# Questions and Answers on a Minibinder for a Bacillaceae Phosphohydrolase

The target is a phosphohydrolase from Bacillaceae, and the binder is a 79-residue minibinder.

Target sequence: MIIQALMYAKEKHEGQKRIGGKAYITHPIAVAEILEKKGFDTPYILTGLFHDLLEDTDAKEEEILFYGGEKVLTAVKRVTKIKGYQMIEYIEEIKKDIIAKMVKLADRLHNLLSATIANEKFRRRYVQETEEYYVDLAKGTPFETDIQEALIALKATLS

Starting binder sequence: QEEDEEENKVIETAFRIAGITLEIKDSDGYVTIIFPKSKSNEEDRKDVAAFVKDDKNPKEVEEEYKDDGDYVIITFKKK

The predicted pose of the binder on its target:
Amino acid sequence: MIIQALMYAKEKHEGQKRIGGKAYITHPIAVAEILEKKGFDTPYILTGLFHDLLEDTDAKEEEILFYGGEKVLTAVKRVTKIKGYQMIEYIEEIKKDIIAKMVKLADRLHNLLSATIANEKFRRRYVQETEEYYVDLAKGTPFETDIQEALIALKATLS
Amino acid sequence: QEEDEEENKVIETAFRIAGITLEIKDSDGYVTIIFPKSKSNEEDRKDVAAFVKDDKNPKEVEEEYKDDGDYVIITFKKK
């Protein structure tokens, strides 16, 4: 049930902060909302809620399996950056799983929208990464226009 | 402060996605949770209220409960 999954995710992110000082859980919730608004169903929404648990918390795979099921756990593992990862290989793994792909695009979209308050170095790096790896990933998806518009807006803060 | 209003909207969004409609209001040291009864059951309202209280971190929970037939309204004092 999504209520129990939300409570689990909040507990695991307890005490963590985003850029700008907001509670970290606001990011997974925003990602889940983006997916919900685009009409994606429960496995996508749960993967959005859980997508940073293995990367940023002490969450265990068996806990994610319990709340989300196998499709969710598989997608969360694919979006998790491990030590020593290579971006090209990471993107190729994401492409293999439609849930992972849509969740990562929603994640990138929220981060682009949030990056406007970051320092210039961070904003420039985020623009470069998005142009290099995520614009192509977004082509043909419901995120294509959103990613492009968010990227244009972020670039405008760098003029 | 302004962060509280944004946090409340995030919480409202999270529970709406989970199928629970509510409104959260912060006013001068009080938090009010408003549930349309037709959009939730009692067990879910208890879980959501517990979540909101934990998020608001009250030192002592003094709460007022109102049920007017259409709404359940829970008010408690922050710290």
């Amino acid at each position: 049930m999504i209520i129990q999954a939300l409570m689990y995710a909040k507990e695991k992110h307890e005490g963590q902060k985003r850029i700008g000082g907001k509670a970290y859980i606001t990011h997974p919730i925003a990602v889940a909302e983006i997916l919900e608004k685009k009409g994606f169903d429960t496995p996508y929404i749960l993967t959005g809620l859980f997508h940073d648990l293995l990367e940023d918390t002490d969450a265990k795979e068996e806990e994610i399996l319990f709340y989300g099921g196998e499709k969710v756990l598989t997608a969360v593992k694919r979006v998790t950056k491990i030590k020593g990862y290579q971006m090209i290989e990471y993107i190729e793994e994401i492409k293999k799983d439609i849930i992972a792909k849509m969740v990562k695009l929603a994640d990138r979209l929220h981060n682009l929208l949030s990056a406007t308050i970051a320092n210039e170095k961070f904003r420039r790096r985020y623009v470069q990464e998005t142009e290099e790896y995520y614009v192509d990933l977004a082509k043909g998806t419901p995120f294509e226009t959103d990613i492009q518009e968010a990227l244009i807006a972020l670039k405008a803060t760098l003029s | 402060q302004e962060e509280d209003e944004e946090e409340n909207k995030v919480i409202e969004t999270a529970f709406r996605i989970a199928g629970i409609t509510l409104e959260i209001k912060d006013s001068d040291g009080y938090v009010t949770i408003i549930f349309p009864k037709s959009k939730s059951n009692e067990e879910d309202r208890k879980d959501v209220a517990a979540f909101v209280k934990d998020d608001k971190n009250p030192k002592e929970v003094e709460e007022e409960y109102k049920d007017d037939g259409d709404y359940v309204i829970i008010t408690f004092k922050k710290k």

All structures here are computer models, and every verdict on binding is computed from them; nothing is measured.

The target's site is mostly helical. It offers greasy side chains (I2, I3, L6, M7, I25, I29, A32, I45), basic K10 and K22, and acidic E33 and E36. Two binder helices cover it. In helix 1, binder V10, A14, F15, I17 and A18 meet the greasy patches, while E6 pairs with target K22 and R16 with target E33 and E36. I20 follows in a loop and touches target I3. In helix 2, D44 and D47 sit near the start of the target chain, F51 lies on target M7 and K10, and D54 forms a salt bridge with K10.

Each step changes the parent sequence, the best design so far. A variant becomes the new parent only if it is predicted to bind better.

## Step 1: V10N, I17W, D44L, D55Y

Problem: Is predicted binding to the target preserved, improved, or reduced following V10N, I17W, D44L and D55Y?

Solution: Reduced, and the parent sequence stays. In the parent, V10 rests on target T26 and I29, I17 on A32, E33, E36 and I45, and D44 on I3, while D55 only grazes K10. The variant has no reliable modelled placement, so its new contacts are unknown. Polar asparagine is probably a poor match for I29, but four replacements share the result.

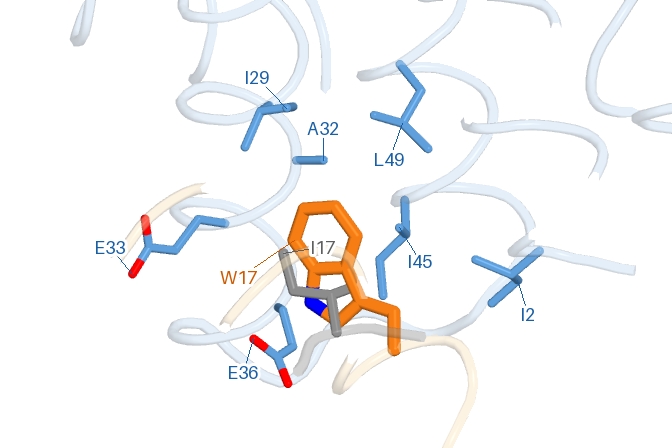
Close-up of I17W, old side chain gray and new one orange, with target residues I2, I29, A32, E33, E36, I45 and L49 in blue. Only one of the repeated predictions is pictured each time, with dashes for its possible hydrogen bonds; some don't hold up in repeat predictions, and the text doesn't count them.

## Step 2: F15L, R16Q, I17L, I20L

Problem: After F15L, R16Q, I17L and I20L, how well is this binder expected to bind?

Solution: Probably far less well than before, so the parent sequence is kept. F15 covers target I3 and L6, R16 holds E33 and E36 through salt bridges, I17 lies against A32, E33, E36 and I45, and I20 meets I3. The model cannot place the variant with confidence. One likely factor is that glutamine has no charge to offer the two glutamates, though the step cannot separate the four.

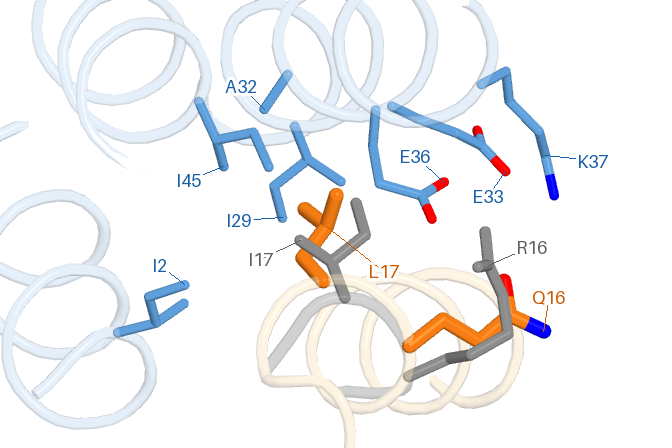
Close-up of I17L and R16Q, with target residues I2, I29, A32, E33, E36, K37 and I45.

## Step 3: F15L

Problem: I would be grateful to learn whether the F15L variant is expected to keep, gain or lose binding to the target.

Solution: It is likely to lose binding, and the parent sequence stands. Here the replacement is alone, so the predicted loss belongs to it. Phenylalanine touches target I3 and L6; leucine keeps I3 but loses L6. Binder I20 and D44 also lose their contact with I3. Leucine is smaller and lacks the aromatic ring, which probably leaves this patch less well covered.

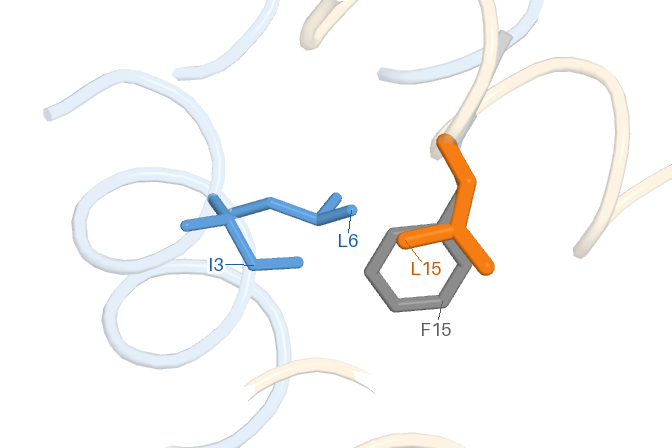
Close-up of F15L, with target residues I3 and L6.

## Step 4: E3K, A14G, D47V, E64S

Problem: Do E3K, A14G, D47V and E64S leave the predicted affinity of the binder intact?

Solution: No, predicted affinity drops, and none of the four is carried forward. E3 and E64 have no steady contact with the target to begin with. A14 sits on target L6 and I29, and D47 hydrogen-bonds to Q4 and leans on M7. No trustworthy pose exists for the variant. Glycine has no side chain to fill A14's place, which may contribute, but the blame cannot be divided.

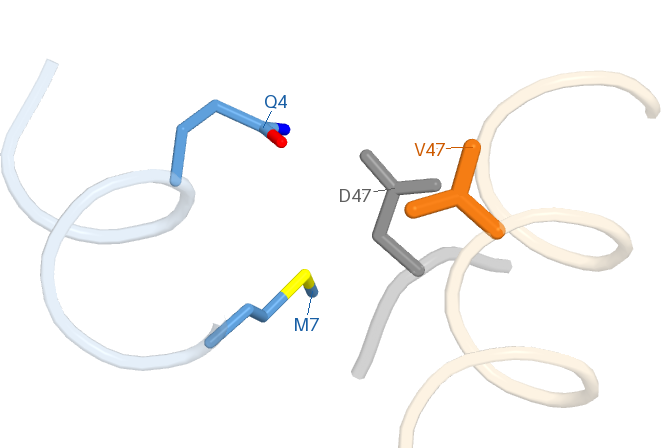
Close-up of D47V, the variant laid onto the earlier design's pose, with target residues Q4 and M7.

## Step 5: E5R, V10T, I17V, D55I

Problem: How do E5R, V10T, I17V and D55I alter the way the binder is predicted to recognise the target?

Solution: Predicted recognition is essentially unchanged, and the parent sequence remains. Residue 5 has no steady contact before or after. T10 keeps target T26 but loses I29; V17 keeps E33 and E36 but loses A32 and I45; I55 now rests on K10, which D55 only grazed. Threonine and valine are close in size to the residues they replace, which may be why the mixture is tolerated.

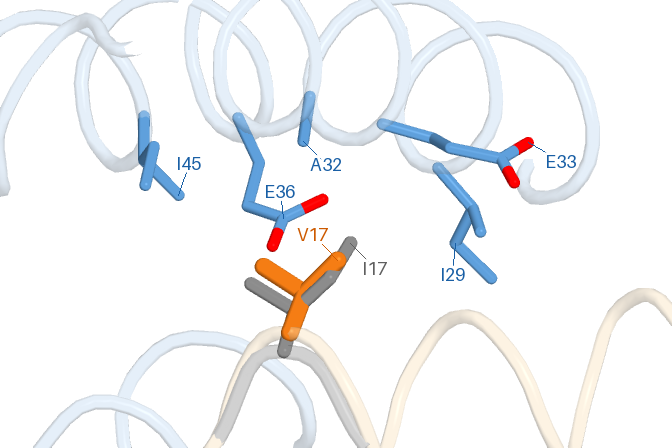
Close-up of I17V, with target residues I29, A32, E33, E36 and I45.

## Step 6: E3N, I17M, D44A, F51Y

Problem: Is predicted binding to the target preserved, improved, or reduced following E3N, I17M, D44A and F51Y?

Solution: Reduced, so the parent sequence is unchanged. E3 makes no steady contact, but I17 covers target A32, E33, E36 and I45, D44 touches I3, and F51 lies on M7 and K10. What the new residues do is unclear, because the model settles on no dependable arrangement. Methionine is more flexible than isoleucine and may pack less firmly, but this is only one of four candidates.

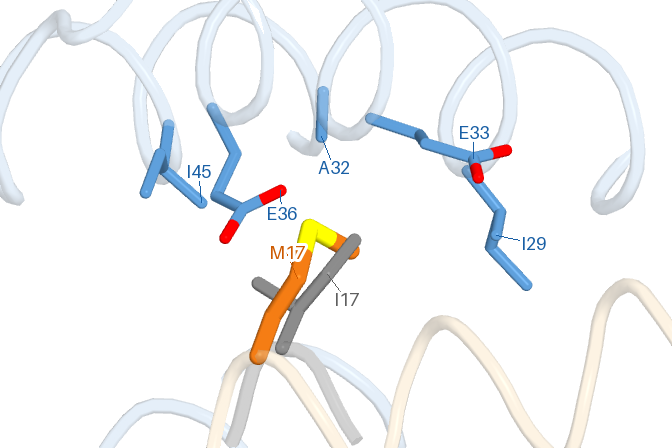
Close-up of I17M, with target residues I29, A32, E33, E36 and I45.

## Step 7: I17V, A18V

Problem: After I17V and A18V, how well is this binder expected to bind?

Solution: Probably better than before, and both replacements enter the parent sequence. V17 keeps target A32, E33 and E36 but gives up I45; V18 keeps I2 but gives up I3. Elsewhere, D47 trades M7 for I3, V10 loses I29, and the salt bridge with K10 passes from D54 to D55. These gains and losses roughly cancel, so the contacts do not explain the improvement, nor show which valine matters more.

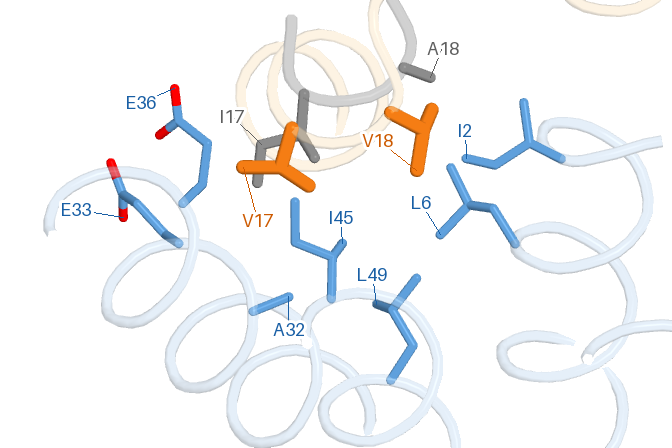
Close-up of I17V and A18V, with target residues I2, L6, A32, E33, E36, I45 and L49.

## Step 8: A14S

Problem: I would be grateful to learn whether the A14S variant is expected to keep, gain or lose binding to the target.

Solution: It is likely to lose binding, and alanine stays in the parent sequence. This replacement is tested alone. S14 still touches target L6 but no longer I29, and D47 loses its hydrogen bond to Q4. Serine is nearly as small as alanine, so its polar hydroxyl, unwelcome beside greasy residues, is the likelier problem.

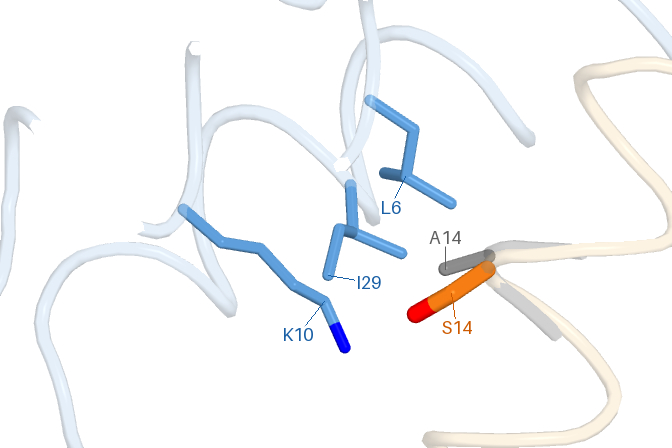
Close-up of A14S, with target residues L6, K10 and I29.

## Step 9: K9R, T21K, I34T, D55I

Problem: Do K9R, T21K, I34T and D55I leave the predicted affinity of the binder intact?

Solution: No, predicted affinity actually increases, and all four join the parent sequence. Residues 9, 21 and 34 have no steady target contact before or after. D55 gives up its salt bridge with target K10, and I55 merely grazes I25. Meanwhile R16 rests on E36, D47 regains M7 but loses Q4, and F51 reaches L6. The added contacts of R16 and F51 may help, but no single replacement can be credited.

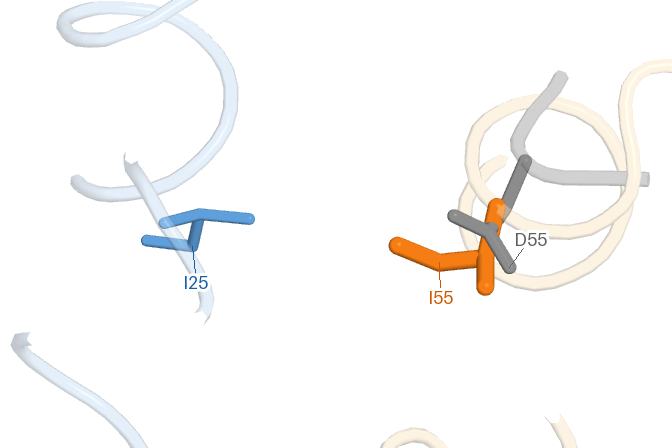
Close-up of D55I, the old binder laid onto the new pose, with target residue I25.

## Step 10: D47A

Problem: How does D47A alter the way the binder is predicted to recognise the target?

Solution: Predicted recognition is about the same, so the parent sequence keeps D47. Both the aspartate and the alanine touch target I3 and M7. Since neither neighbour is charged, the acid group probably adds little here, and a small greasy side chain serves as well.

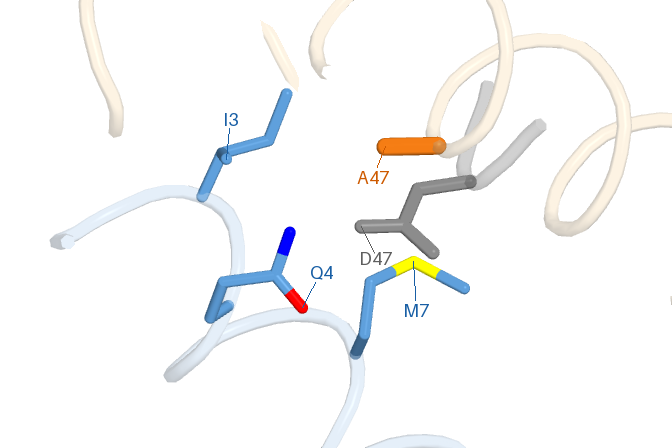
Close-up of D47A, with target residues I3, Q4 and M7.

## Step 11: F15Y, V17T, D54E, I55V

Problem: Is predicted binding to the target preserved, improved, or reduced following F15Y, V17T, D54E and I55V?

Solution: Greatly reduced, and the parent sequence stays. F15 covers target I3 and L6, V17 meets A32, E33, E36 and I45, and D54 holds K10 while lying near like-charged E14; I55 only skims I25. The variant's own contacts cannot be read, as its predicted pose is unreliable. Tyrosine and threonine both bring hydroxyl groups to largely greasy surroundings, a plausible but unseparated cause.

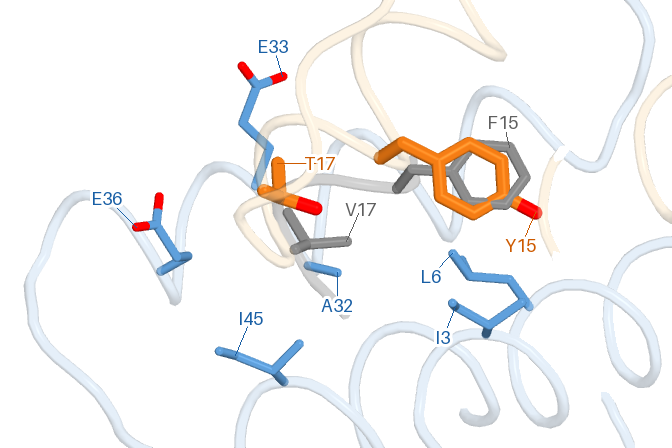
Close-up of V17T and F15Y, with target residues I3, L6, A32, E33, E36 and I45.

## Step 12: R16W, A50L

Problem: After R16W and A50L, how well is this binder expected to bind?

Solution: Probably less well than before, and neither replacement is kept. R16 has salt bridges to target E33 and E36; W16 has no steady contact at all. Residue 50 grazes M7 either way. Tryptophan carries no charge to answer the glutamates, so R16W is the likelier cause, though A50L is not cleared.

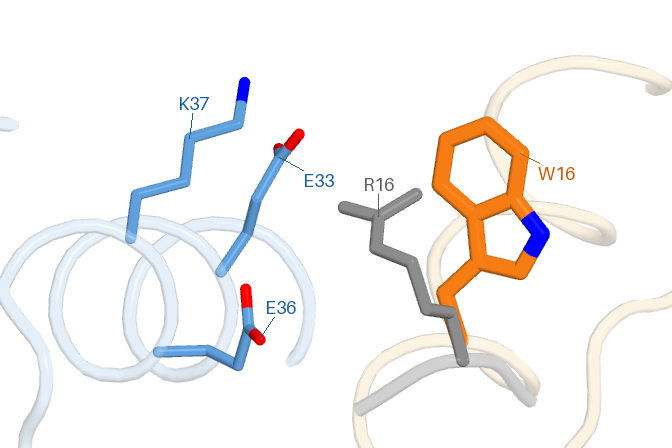
Close-up of R16W, with target residues E33, E36 and K37.

## Step 13: I20L

Problem: I would be grateful to learn whether the I20L variant is expected to keep, gain or lose binding to the target.

Solution: It is likely to gain binding, and L20 enters the parent sequence. The replacement is alone, so the predicted gain is its own. Leucine keeps the contact with target I3, and binder V18 now touches I3 too. Both residues are greasy and equal in size; the better cover over I3 is the probable benefit.

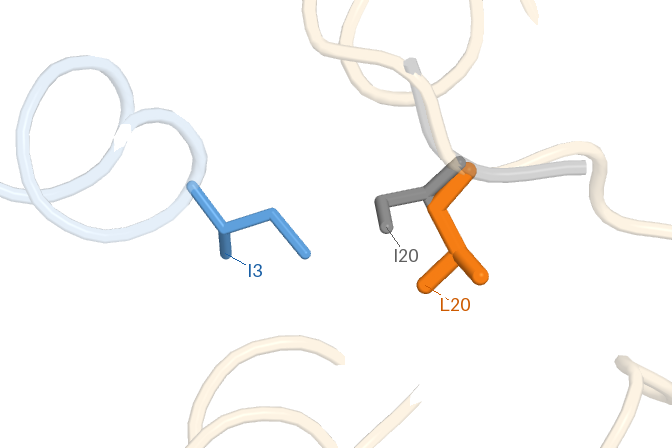
Close-up of I20L, with target residue I3.

## Step 14: R9Q, F15M, E43A, D54E

Problem: Do R9Q, F15M, E43A and D54E leave the predicted affinity of the binder intact?

Solution: No, predicted affinity drops sharply, and the parent sequence stands. Q9 loses the salt bridge R9 makes with target E33. M15 loses I3 and only brushes L6. A43 loses a faint touch on Q4. E54 still lies against K10, and near E14, but without the salt bridge. A14, R16 and V17 also lose contacts. Losing two charge pairs probably hurts, but the shares are unknown.

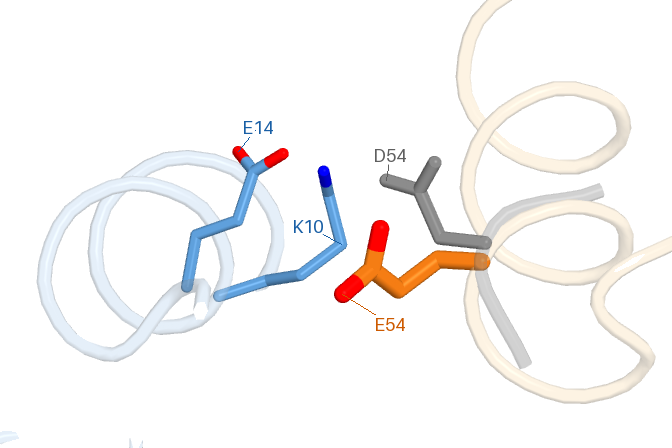
Close-up of D54E, with target residues K10 and E14.

## Step 15: E6W, A14L, F51Q, D54Y

Problem: How do E6W, A14L, F51Q and D54Y alter the way the binder is predicted to recognise the target?

Solution: Predicted recognition worsens greatly, so nothing is carried forward. E6 pairs with target K22 and D54 with K10, A14 sits on L6 and I29, and F51 covers L6, M7 and K10. The model offers no firm position for the replacements. Two acids that answer target lysines become neutral, a likely part of the loss.

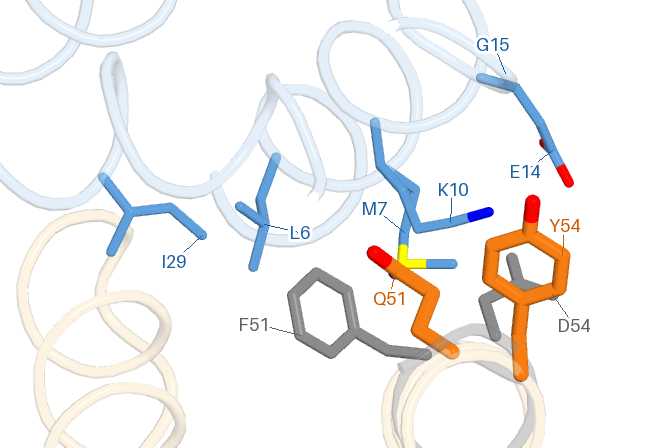
Close-up of F51Q and D54Y, the variant laid onto the earlier design's pose, with target residues L6, M7, K10, E14, G15 and I29.

## Step 16: A50E, V52A

Problem: Is predicted binding to the target preserved, improved, or reduced following A50E and V52A?

Solution: Preserved, more or less, and the parent sequence is left alone. E50 gains a salt bridge with target K10 and rests on M7, which A50 only grazed. Residue 52 has no steady contact either way. Since D54 already pairs with K10, a second acid may add little.

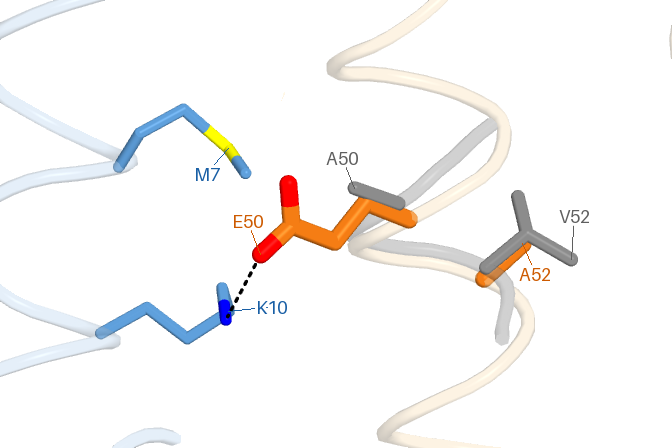
Close-up of A50E and V52A, with target residues M7 and K10.

## Step 17: A14P, E43D, D44S, F51W

Problem: After A14P, E43D, D44S and F51W, how well is this binder expected to bind?

Solution: Probably far less well than before, and the parent sequence is retained. A14 touches target L6 and I29, D44 touches I3, F51 covers L6, M7 and K10, and E43 barely reaches Q4. The variant cannot be placed with any certainty. Proline tends to disrupt helices, and position 14 lies within one, so A14P is a strong suspect, though not an isolated one.

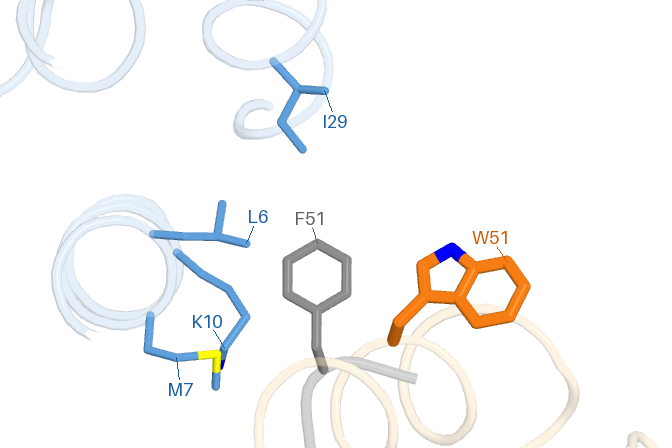
Close-up of F51W, the variant laid onto the earlier design's pose, with target residues L6, M7, K10 and I29.

## Step 18: A14V, D54Y

Problem: I would be grateful to learn whether the A14V, D54Y variant is expected to keep, gain or lose binding to the target.

Solution: It is likely to lose much of its binding, and the parent sequence stays. A14 sits on target L6 and I29, and D54 holds K10 by a salt bridge. No believable pose shows what V14 and Y54 do instead. Tyrosine cannot supply the negative charge K10 meets in the parent, but the extra bulk of valine may matter as well.

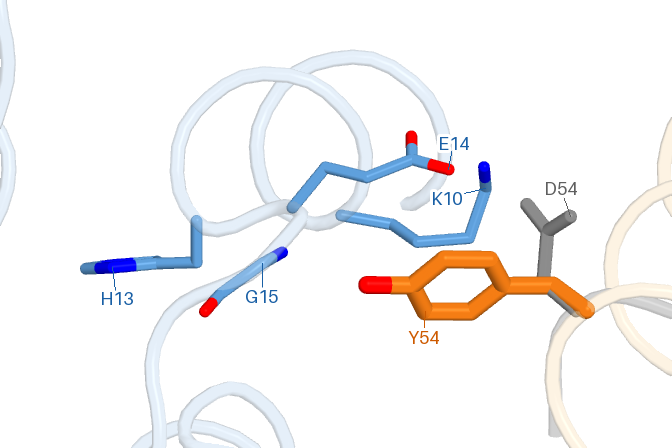
Close-up of D54Y, the variant laid onto the earlier design's pose, with target residues K10, H13, E14 and G15.

## The final design

The best design overall is the parent sequence left by step 13. It carries K9R, I17V, A18V, I20L, T21K, I34T and D55I, and is predicted to bind far better than the starting sequence.

Final binder sequence: QEEDEEENRVIETAFRVVGLKLEIKDSDGYVTITFPKSKSNEEDRKDVAAFVKDIKNPKEVEEEYKDDGDYVIITFKKK

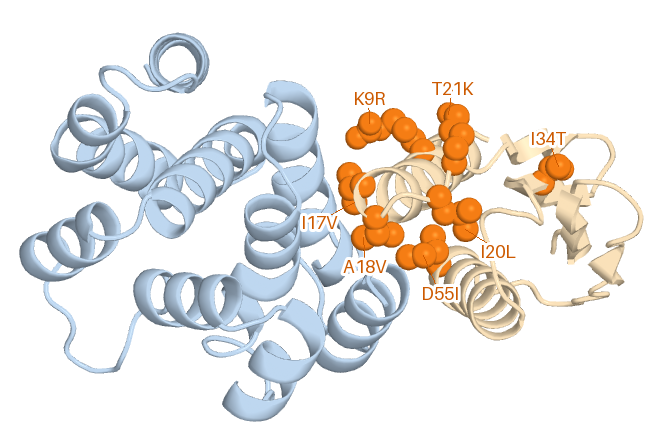
The whole final complex, target pale blue and binder pale orange, with the side chains that differ from the start as orange spheres.

## What does this target want from a binder?

The predictions favor a greasy strip along helix 1, flanked by charges. Position 14 wants alanine: serine alone is predicted to weaken binding, and glycine, valine, leucine and proline appear only in losing mixtures. Position 15 wants phenylalanine over target I3 and L6; leucine alone does worse, and methionine and tyrosine fall in losing groups. Valine suits positions 17 and 18, though the two improve the design only together. Leucine at 20 helps on its own in the later parent, despite appearing in a losing mixture earlier.

Charges should oppose the target's: acids at 6 and 54 for K22 and K10, arginine at 16, and probably at 9, for E33 and E36. Swaps at these places accompany losses, but never in isolation. F51 also seems worth keeping, since tyrosine, glutamine and tryptophan all sit in losing groups. Position 47 is more forgiving, as alanine matches aspartate there.

What to avoid, on these predictions, is polarity or extra bulk at 14, a smaller side chain at 15, and neutral residues facing the target's lysines and glutamates.